# Reading a minibinder's interface with a Hyphomicrobiales toxin

The starting design is a helical minibinder of 79 residues that lays its first two helices against a toxin from Hyphomicrobiales. Every structure and binding outcome described here is a computational prediction, not a measurement.

Target: MSRFTVSPAARSDLRDIWVYSAETWSTDQADRYVTMIEDCFGRLASRDVSGRSASQYRHGYMRLAIGSHFIFYKSAADGTIEVMRVLHQRMNHSSHLKD

Starting design: SHDEALEVLWDVLWEFRQAGKPRGVYRVYRELARELEGASEEEVLAIVRRRLAANVDDPETAREIFEEVAERLRRRRRQ

Here is the predicted structure of the unmutated complex.
Amino acid sequence: MSRFTVSPAARSDLRDIWVYSAETWSTDQADRYVTMIEDCFGRLASRDVSGRSASQYRHGYMRLAIGSHFIFYKSAADGTIEVMRVLHQRMNHSSHLKD
Amino acid sequence: SHDEALEVLWDVLWEFRQAGKPRGVYRVYRELARELEGASEEEVLAIVRRRLAANVDDPETAREIFEEVAERLRRRRRQ
């Protein structure tokens, strides 16, 4: 079974994205946008989509563009996709990926 | 604390949503974030229970979410 995990930091990122989107547009739009991002976690785990190397920010990381954000992730030894962060494309990714 | 309750709430809501539980469950987070802002610690769990009951269609799911939030908050207070 294709598996993924979502780090505590990435869960907090999703919360911040949902709150910002709900305040800016609507709760319906925020739900749709966060759902779209979360659906990508499963697609990464099933390998239906693949990101590109993000090792310039953190060794072993990959990133996938979705909407206005990047999903930053890595693969565990057993093949599990580990979602590490979900950051806006215009953020300073180096400072946010130091964890 | 207030921020701790909201953090626990988001994590539980997120996990239930990933398990295929209720659609639109994140909307209750926004309502709770607003309502908990002025709440005393004694009021927190009562407010959470009421809003889940009002916004989650399936009463069993609402109870399961509430019980998990309450249990995680109790665990955090013991540590």

Binder helix 1 rests Trp10 and Trp14 against the target around Arg11 and Leu14, while helix 2 brings Tyr26, Tyr29 and Arg30 to the surface around the target's Trp18 and Val19. Salt bridges reach the target's Arg11, Asp28, Asp31 and Glu38. Each round mutates the running best, initially this design, and is compared with it.

## The near end of helix 2

Round 1 makes V25K, at a valine with no steady target contact. Predicted binding is far weaker, and the binder has no reliable placement. Lost contacts cannot explain this, though a charged side chain may be hard to accommodate here.

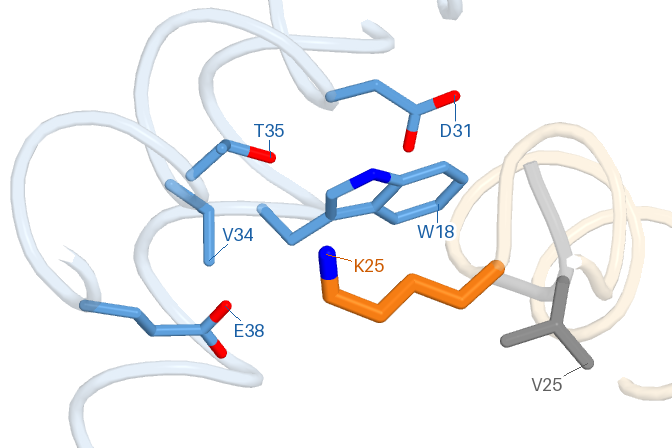
V25K overlaid on the earlier pose near target Trp18, Asp31 and Glu38, with the old side chain gray, the new one orange and target residues blue. Each close-up shows one of several predicted models, with close polar atoms joined by dashes; only those that persist from model to model count as bonds in the text.

Round 2 tries R27K, where the binder's arginine forms salt bridges with the target's Asp28 and Asp31. Predicted affinity is essentially unchanged, so the running best stays. Lysine keeps the Asp28 bridge and rests against the target's Thr27, suggesting that either positive side chain suits this acidic patch.

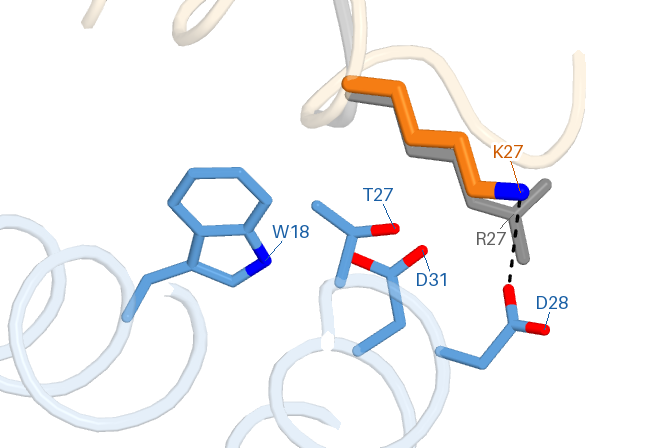
R27K beside target Thr27, Asp28 and Asp31.

Round 3 combines Q18K, at a glutamine grazing the target's Phe4 and Glu38, with R27F, at the same bridging arginine. The pair is expected to hurt badly, and no convincing complex emerges. Phenylalanine cannot pair with aspartates, but either mutation could be responsible.

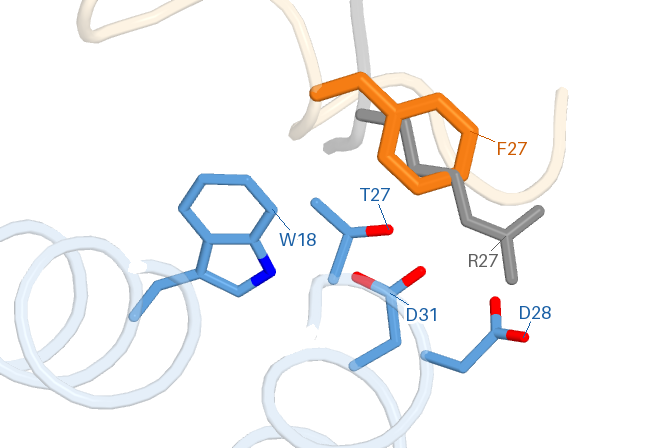
R27F beside target Thr27, Asp28 and Asp31.

Round 4 pairs Y26M with R30T. The binder's Tyr26 lies against target Trp18 and hydrogen-bonds to Glu38, while its Arg30 touches target Trp18 and Thr27. Predicted affinity falls. Methionine keeps the Trp18 contact without the hydrogen bond, and threonine only brushes the target. Helix 1 contacts also rearrange, with binder Arg17 losing its salt bridge, so the cost may be spread across the interface.

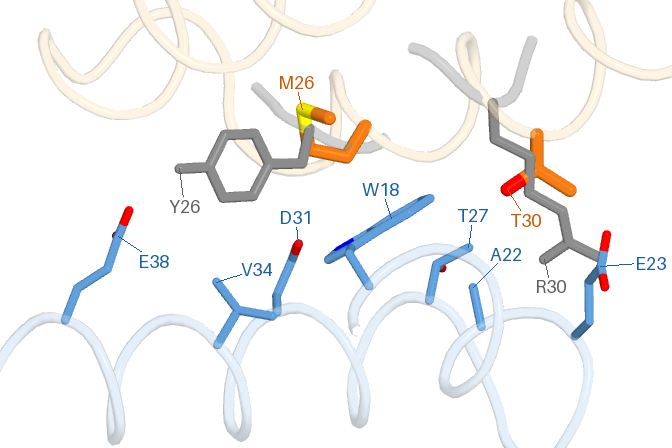
Y26M and R30T around target Trp18, Ala22, Thr27 and Glu38.

## The end of helix 1

Round 5 makes R17F. The binder's arginine lies against and hydrogen-bonds to the target's Thr35, and forms a salt bridge with Glu38. Predicted binding is much weaker, with no dependable pose. A bulky nonpolar ring may fit poorly beside these polar residues.

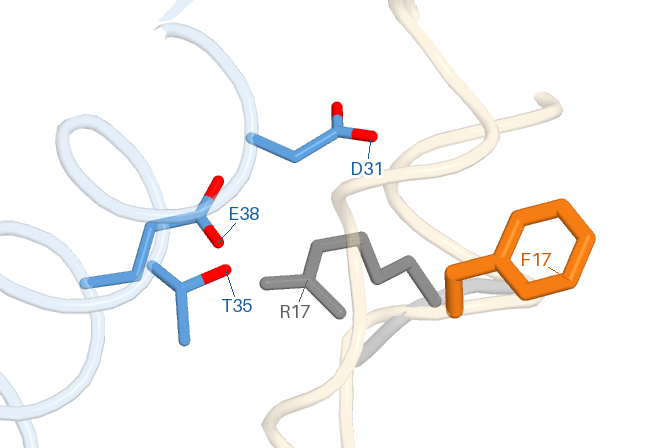
R17F overlaid on the earlier pose near target Asp31, Thr35 and Glu38.

Round 6 replaces that same partner of target Thr35 and Glu38 through R17P. Predicted affinity falls steeply, and the binder's position is again uncertain. Proline lacks the backbone NH used in helical hydrogen bonds, so it may distort the end of helix 1.

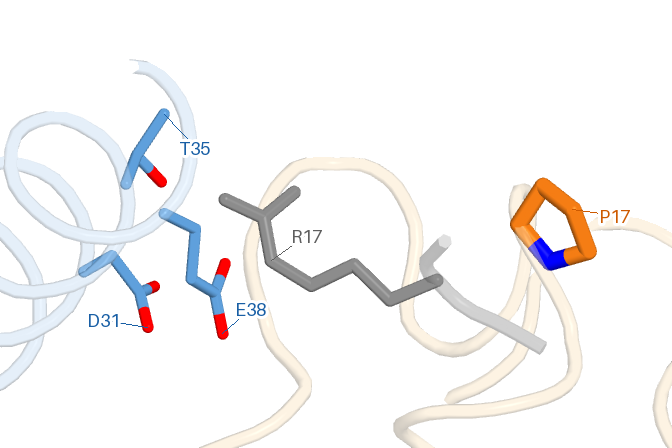
R17P overlaid on the earlier pose near target Asp31, Thr35 and Glu38.

## The aromatic face and its charged borders

Round 7 introduces Y29H, at a tyrosine lying against the target's Arg15 and Val19. This is expected to hurt greatly, and the complex is not reliably modelled. The smaller, more polar histidine probably covers the valine and the arginine's hydrocarbon stem less well.

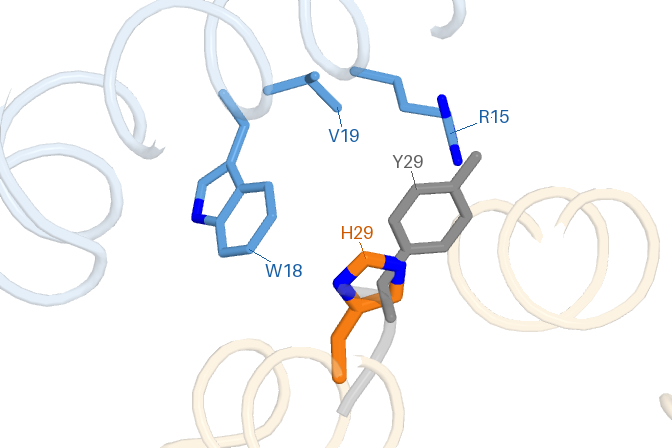
Y29H beside target Arg15, Trp18 and Val19.

In round 8, W14K replaces a tryptophan that contacts the target's Val6, Arg11 and Leu14 and hydrogen-bonds to Glu38. Predicted binding is far weaker, with no settled pose. Lysine likely suffers both from lacking a broad nonpolar face and from bringing positive charge near the target's Arg11.

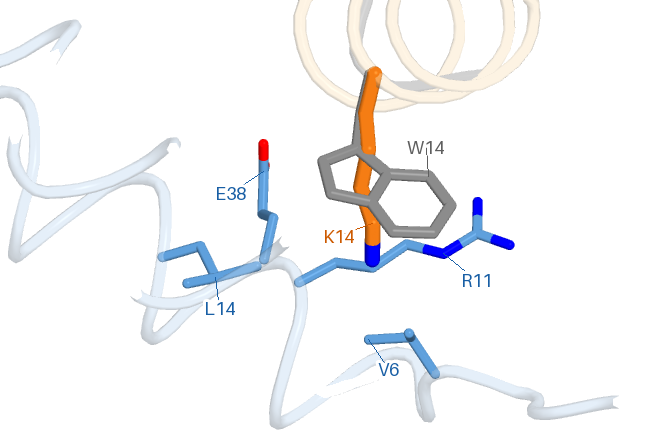
W14K overlaid on the earlier pose near target Val6, Arg11, Leu14 and Glu38.

Round 9 revisits the arginine bridging target Asp28 and Asp31, this time with R27Q. Predicted affinity falls. Glutamine makes neither bridge and only skims the target's Trp18 and Thr27. Since lysine is tolerated, positive charge appears to be what this position contributes.

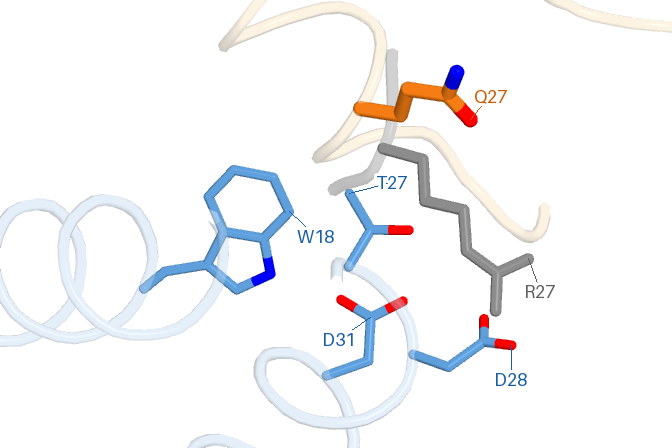
R27Q beside target Trp18, Thr27, Asp28 and Asp31.

Round 10 tests E15M, at a glutamate paired with the target's Arg11. The mutation is expected to hurt. Methionine finds no lasting contact, so the design probably gives up a useful salt bridge for nothing in return.

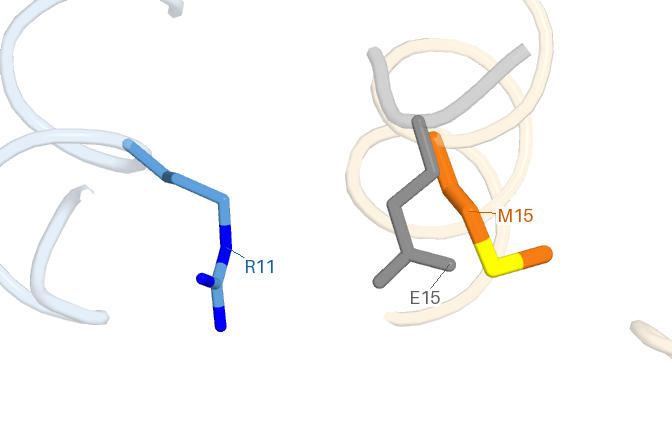
E15M beside target Arg11.

Round 11 makes W14F, at the tryptophan touching target Val6, Arg11 and Leu14 and hydrogen-bonded to Glu38. Predicted binding is stronger, and this becomes the running best. Phenylalanine keeps the packing but loses the hydrogen bond. That bond is evidently dispensable, and a compact nonpolar ring may simply fit better.

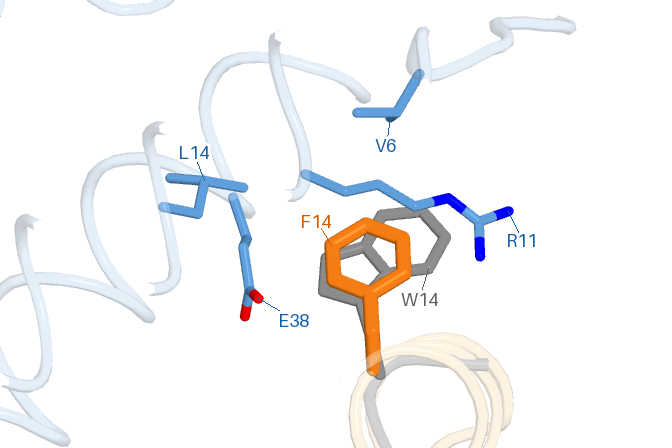
W14F among target Val6, Arg11, Leu14 and Glu38.

## Along the target's helices

Round 12 joins Q18A with R30Q. In the running best, binder Gln18 hydrogen-bonds to target Glu38, and binder Arg30 contacts target Trp18 and Ala22, also bonding to the Ala22 backbone. Predicted affinity falls sharply, and no trustworthy pose remains. Both replacements are shorter and may lose contacts, but their effects cannot be separated.

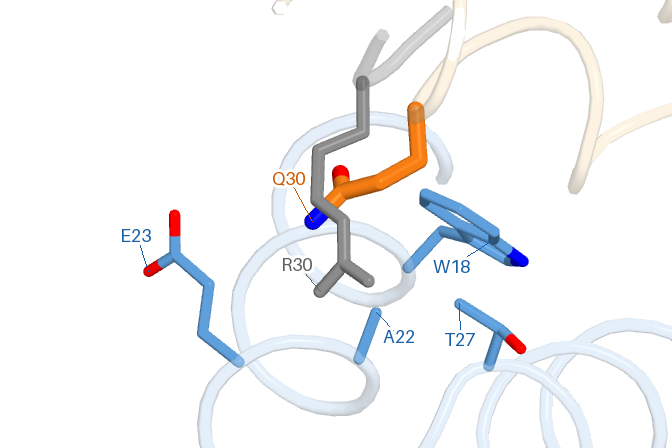
R30Q beside target Trp18, Ala22, Glu23 and Thr27.

Round 13 tries R30Y alone, at that arginine against target Trp18 and Ala22. Predicted affinity rises, and the tyrosine is carried forward. It gives up the backbone hydrogen bond but spreads across the target's Trp18, Ala22, Glu23 and Thr27, while binder Arg27 gains a hydrogen bond to Thr27. Broader coverage by the ring is the likely benefit.

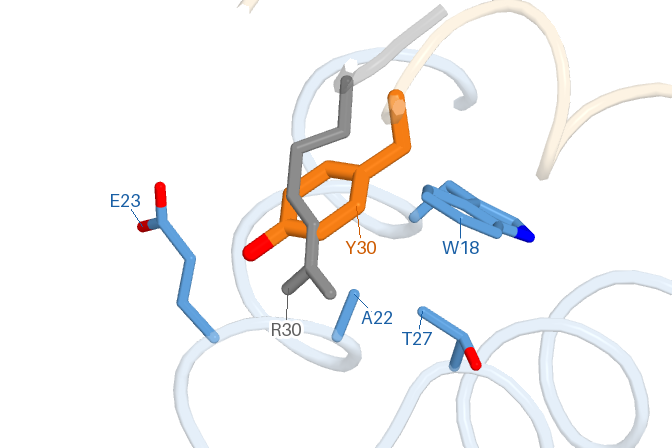
R30Y beside target Trp18, Ala22, Glu23 and Thr27.

Round 14 combines H2L, at a histidine without steady target contact, with R17G, at the arginine bonded to target Thr35 and Glu38. Predicted binding is about the same, and neither mutation is kept. Neither new residue engages the target. Binder Gln18 loses its hydrogen bond, while binder Tyr26 picks up target Leu14 and Arg15. Unless H2L compensates, Arg17's bonds are dispensable, suggesting that the trouble in rounds 5 and 6 comes from what is introduced.

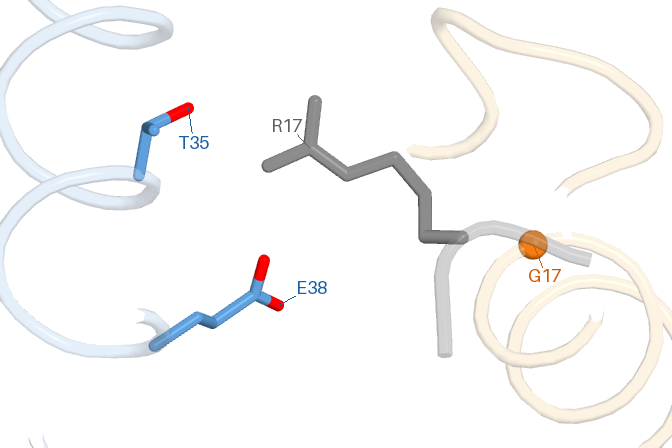
R17G beside target Thr35 and Glu38.

Round 15 makes E15D and Y26I. The glutamate pairs with target Arg11, while the tyrosine contacts target Trp18, Val34 and Glu38 and hydrogen-bonds to the last. Together they are expected to hurt severely. Aspartate preserves the salt bridge, whereas isoleucine retains only the Trp18 contact. That points toward the lost tyrosine, although neither mutation is tested alone.

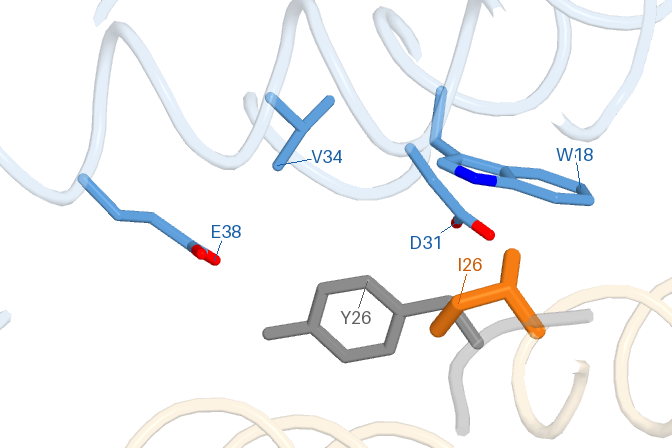
Y26I beside target Trp18, Asp31, Val34 and Glu38.

Round 16 brings A33L in helix 2 and V48I in helix 3, both at residues with no steady target contact. Predicted binding is stronger, and both enter the running best. Leucine reaches the target's Val19, while isoleucine stays out of contact. The extra nonpolar packing is a plausible cause, but V48I could contribute through the binder's own fold.

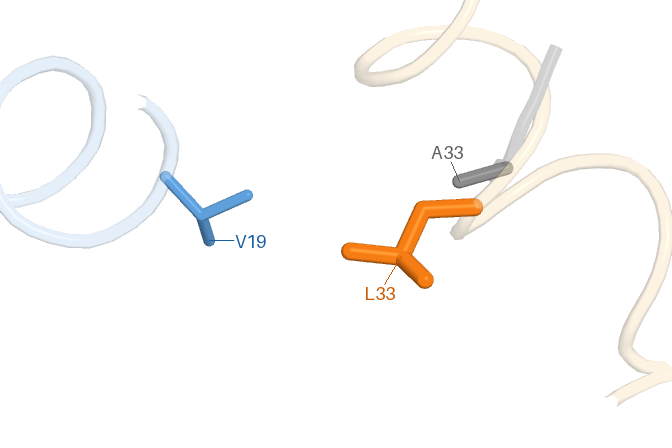
A33L beside target Val19.

## Helix 1 beside the target's Arg11

Round 17 pairs W10D with R17N. The tryptophan lies against target Leu14 and Arg15 and hydrogen-bonds to the Arg11 backbone, while the arginine engages target Thr35 and Glu38. Predicted affinity falls a long way. Aspartate forms salt bridges with target Arg11 and Arg15, and asparagine hydrogen-bonds to Glu38, but binder Glu15 loses its bridge amid other rearrangements. Given round 14, the missing tryptophan is the likelier cause: new charge pairs need not make up for a large ring's packing.

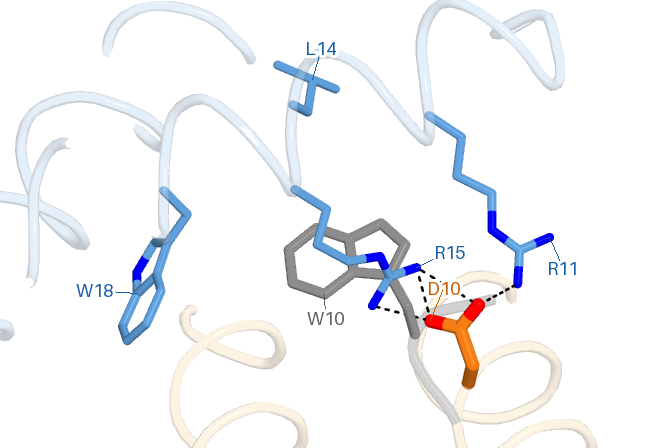
W10D among target Arg11, Leu14, Arg15 and Trp18.

Round 18 makes F14Y, at the phenylalanine now resting on target Val6 and Arg11. Predicted binding is weaker, and phenylalanine stays. Tyrosine touches the same residues, so the contacts do not explain the difference. Its hydroxyl may be costly to bury without a hydrogen-bond partner.

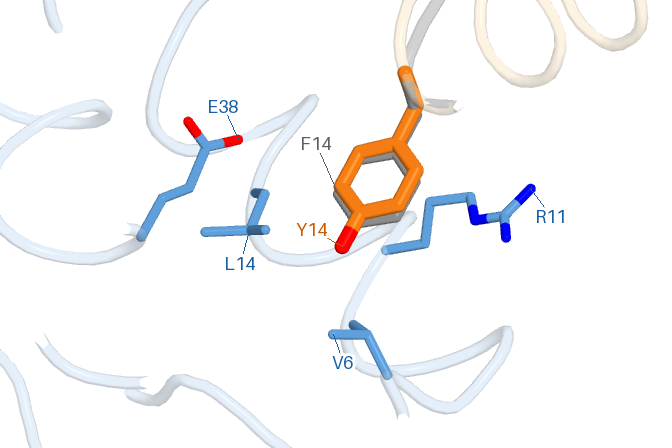
F14Y among target Val6, Arg11, Leu14 and Glu38.

## The whole interface

The best design overall comes from round 16 and carries W14F, R30Y, A33L and V48I. Its interface is modelled with confidence, and its predicted binding is far stronger than the starting design's.

Final design: SHDEALEVLWDVLFEFRQAGKPRGVYRVYYELLRELEGASEEEVLAIIRRRLAANVDDPETAREIFEEVAERLRRRRRQ

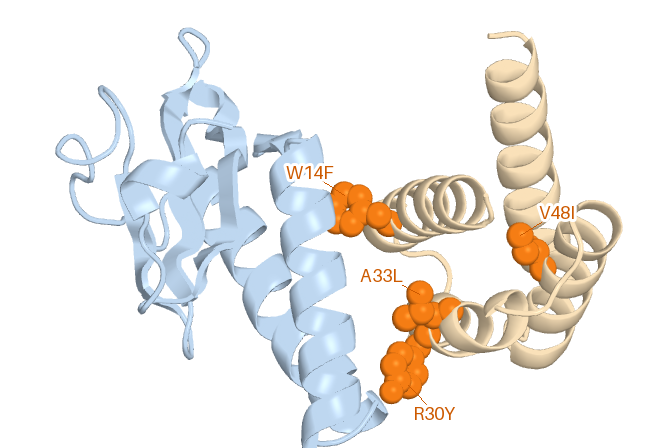
The final complex, with the target pale blue, the binder pale orange and side chains that differ from the start as orange spheres.

The predictions favor an aromatic face on the binder. On helix 1, Trp10 covers target Leu14 and Arg15, and phenylalanine is the best residue tried at position 14, against target Val6 and Arg11. On helix 2, Tyr26, Tyr29 and Tyr30 cover the surface around target Trp18 and Val19, with Leu33 extending the nonpolar contact. Support for Trp10, Tyr26 and Leu33 comes only from paired mutations.

Around that face, the predictions favor complementary charges: an acidic residue at binder position 15 for target Arg11, which binder Asp11 also engages, and arginine or lysine at position 27 for the patch at target Asp28 and Asp31. Binder Arg17 and Gln18 both reach target Glu38, although those bonds appear less essential.

They disfavor lysine at binder positions 14 and 25, tyrosine in place of Phe14, histidine at 29, phenylalanine or proline at 17, and loss of charge at 15 or 27. Overall, this target is predicted to prefer well-fitting rings on its nonpolar surface, even at the price of a hydrogen bond, with matching charges along the edges.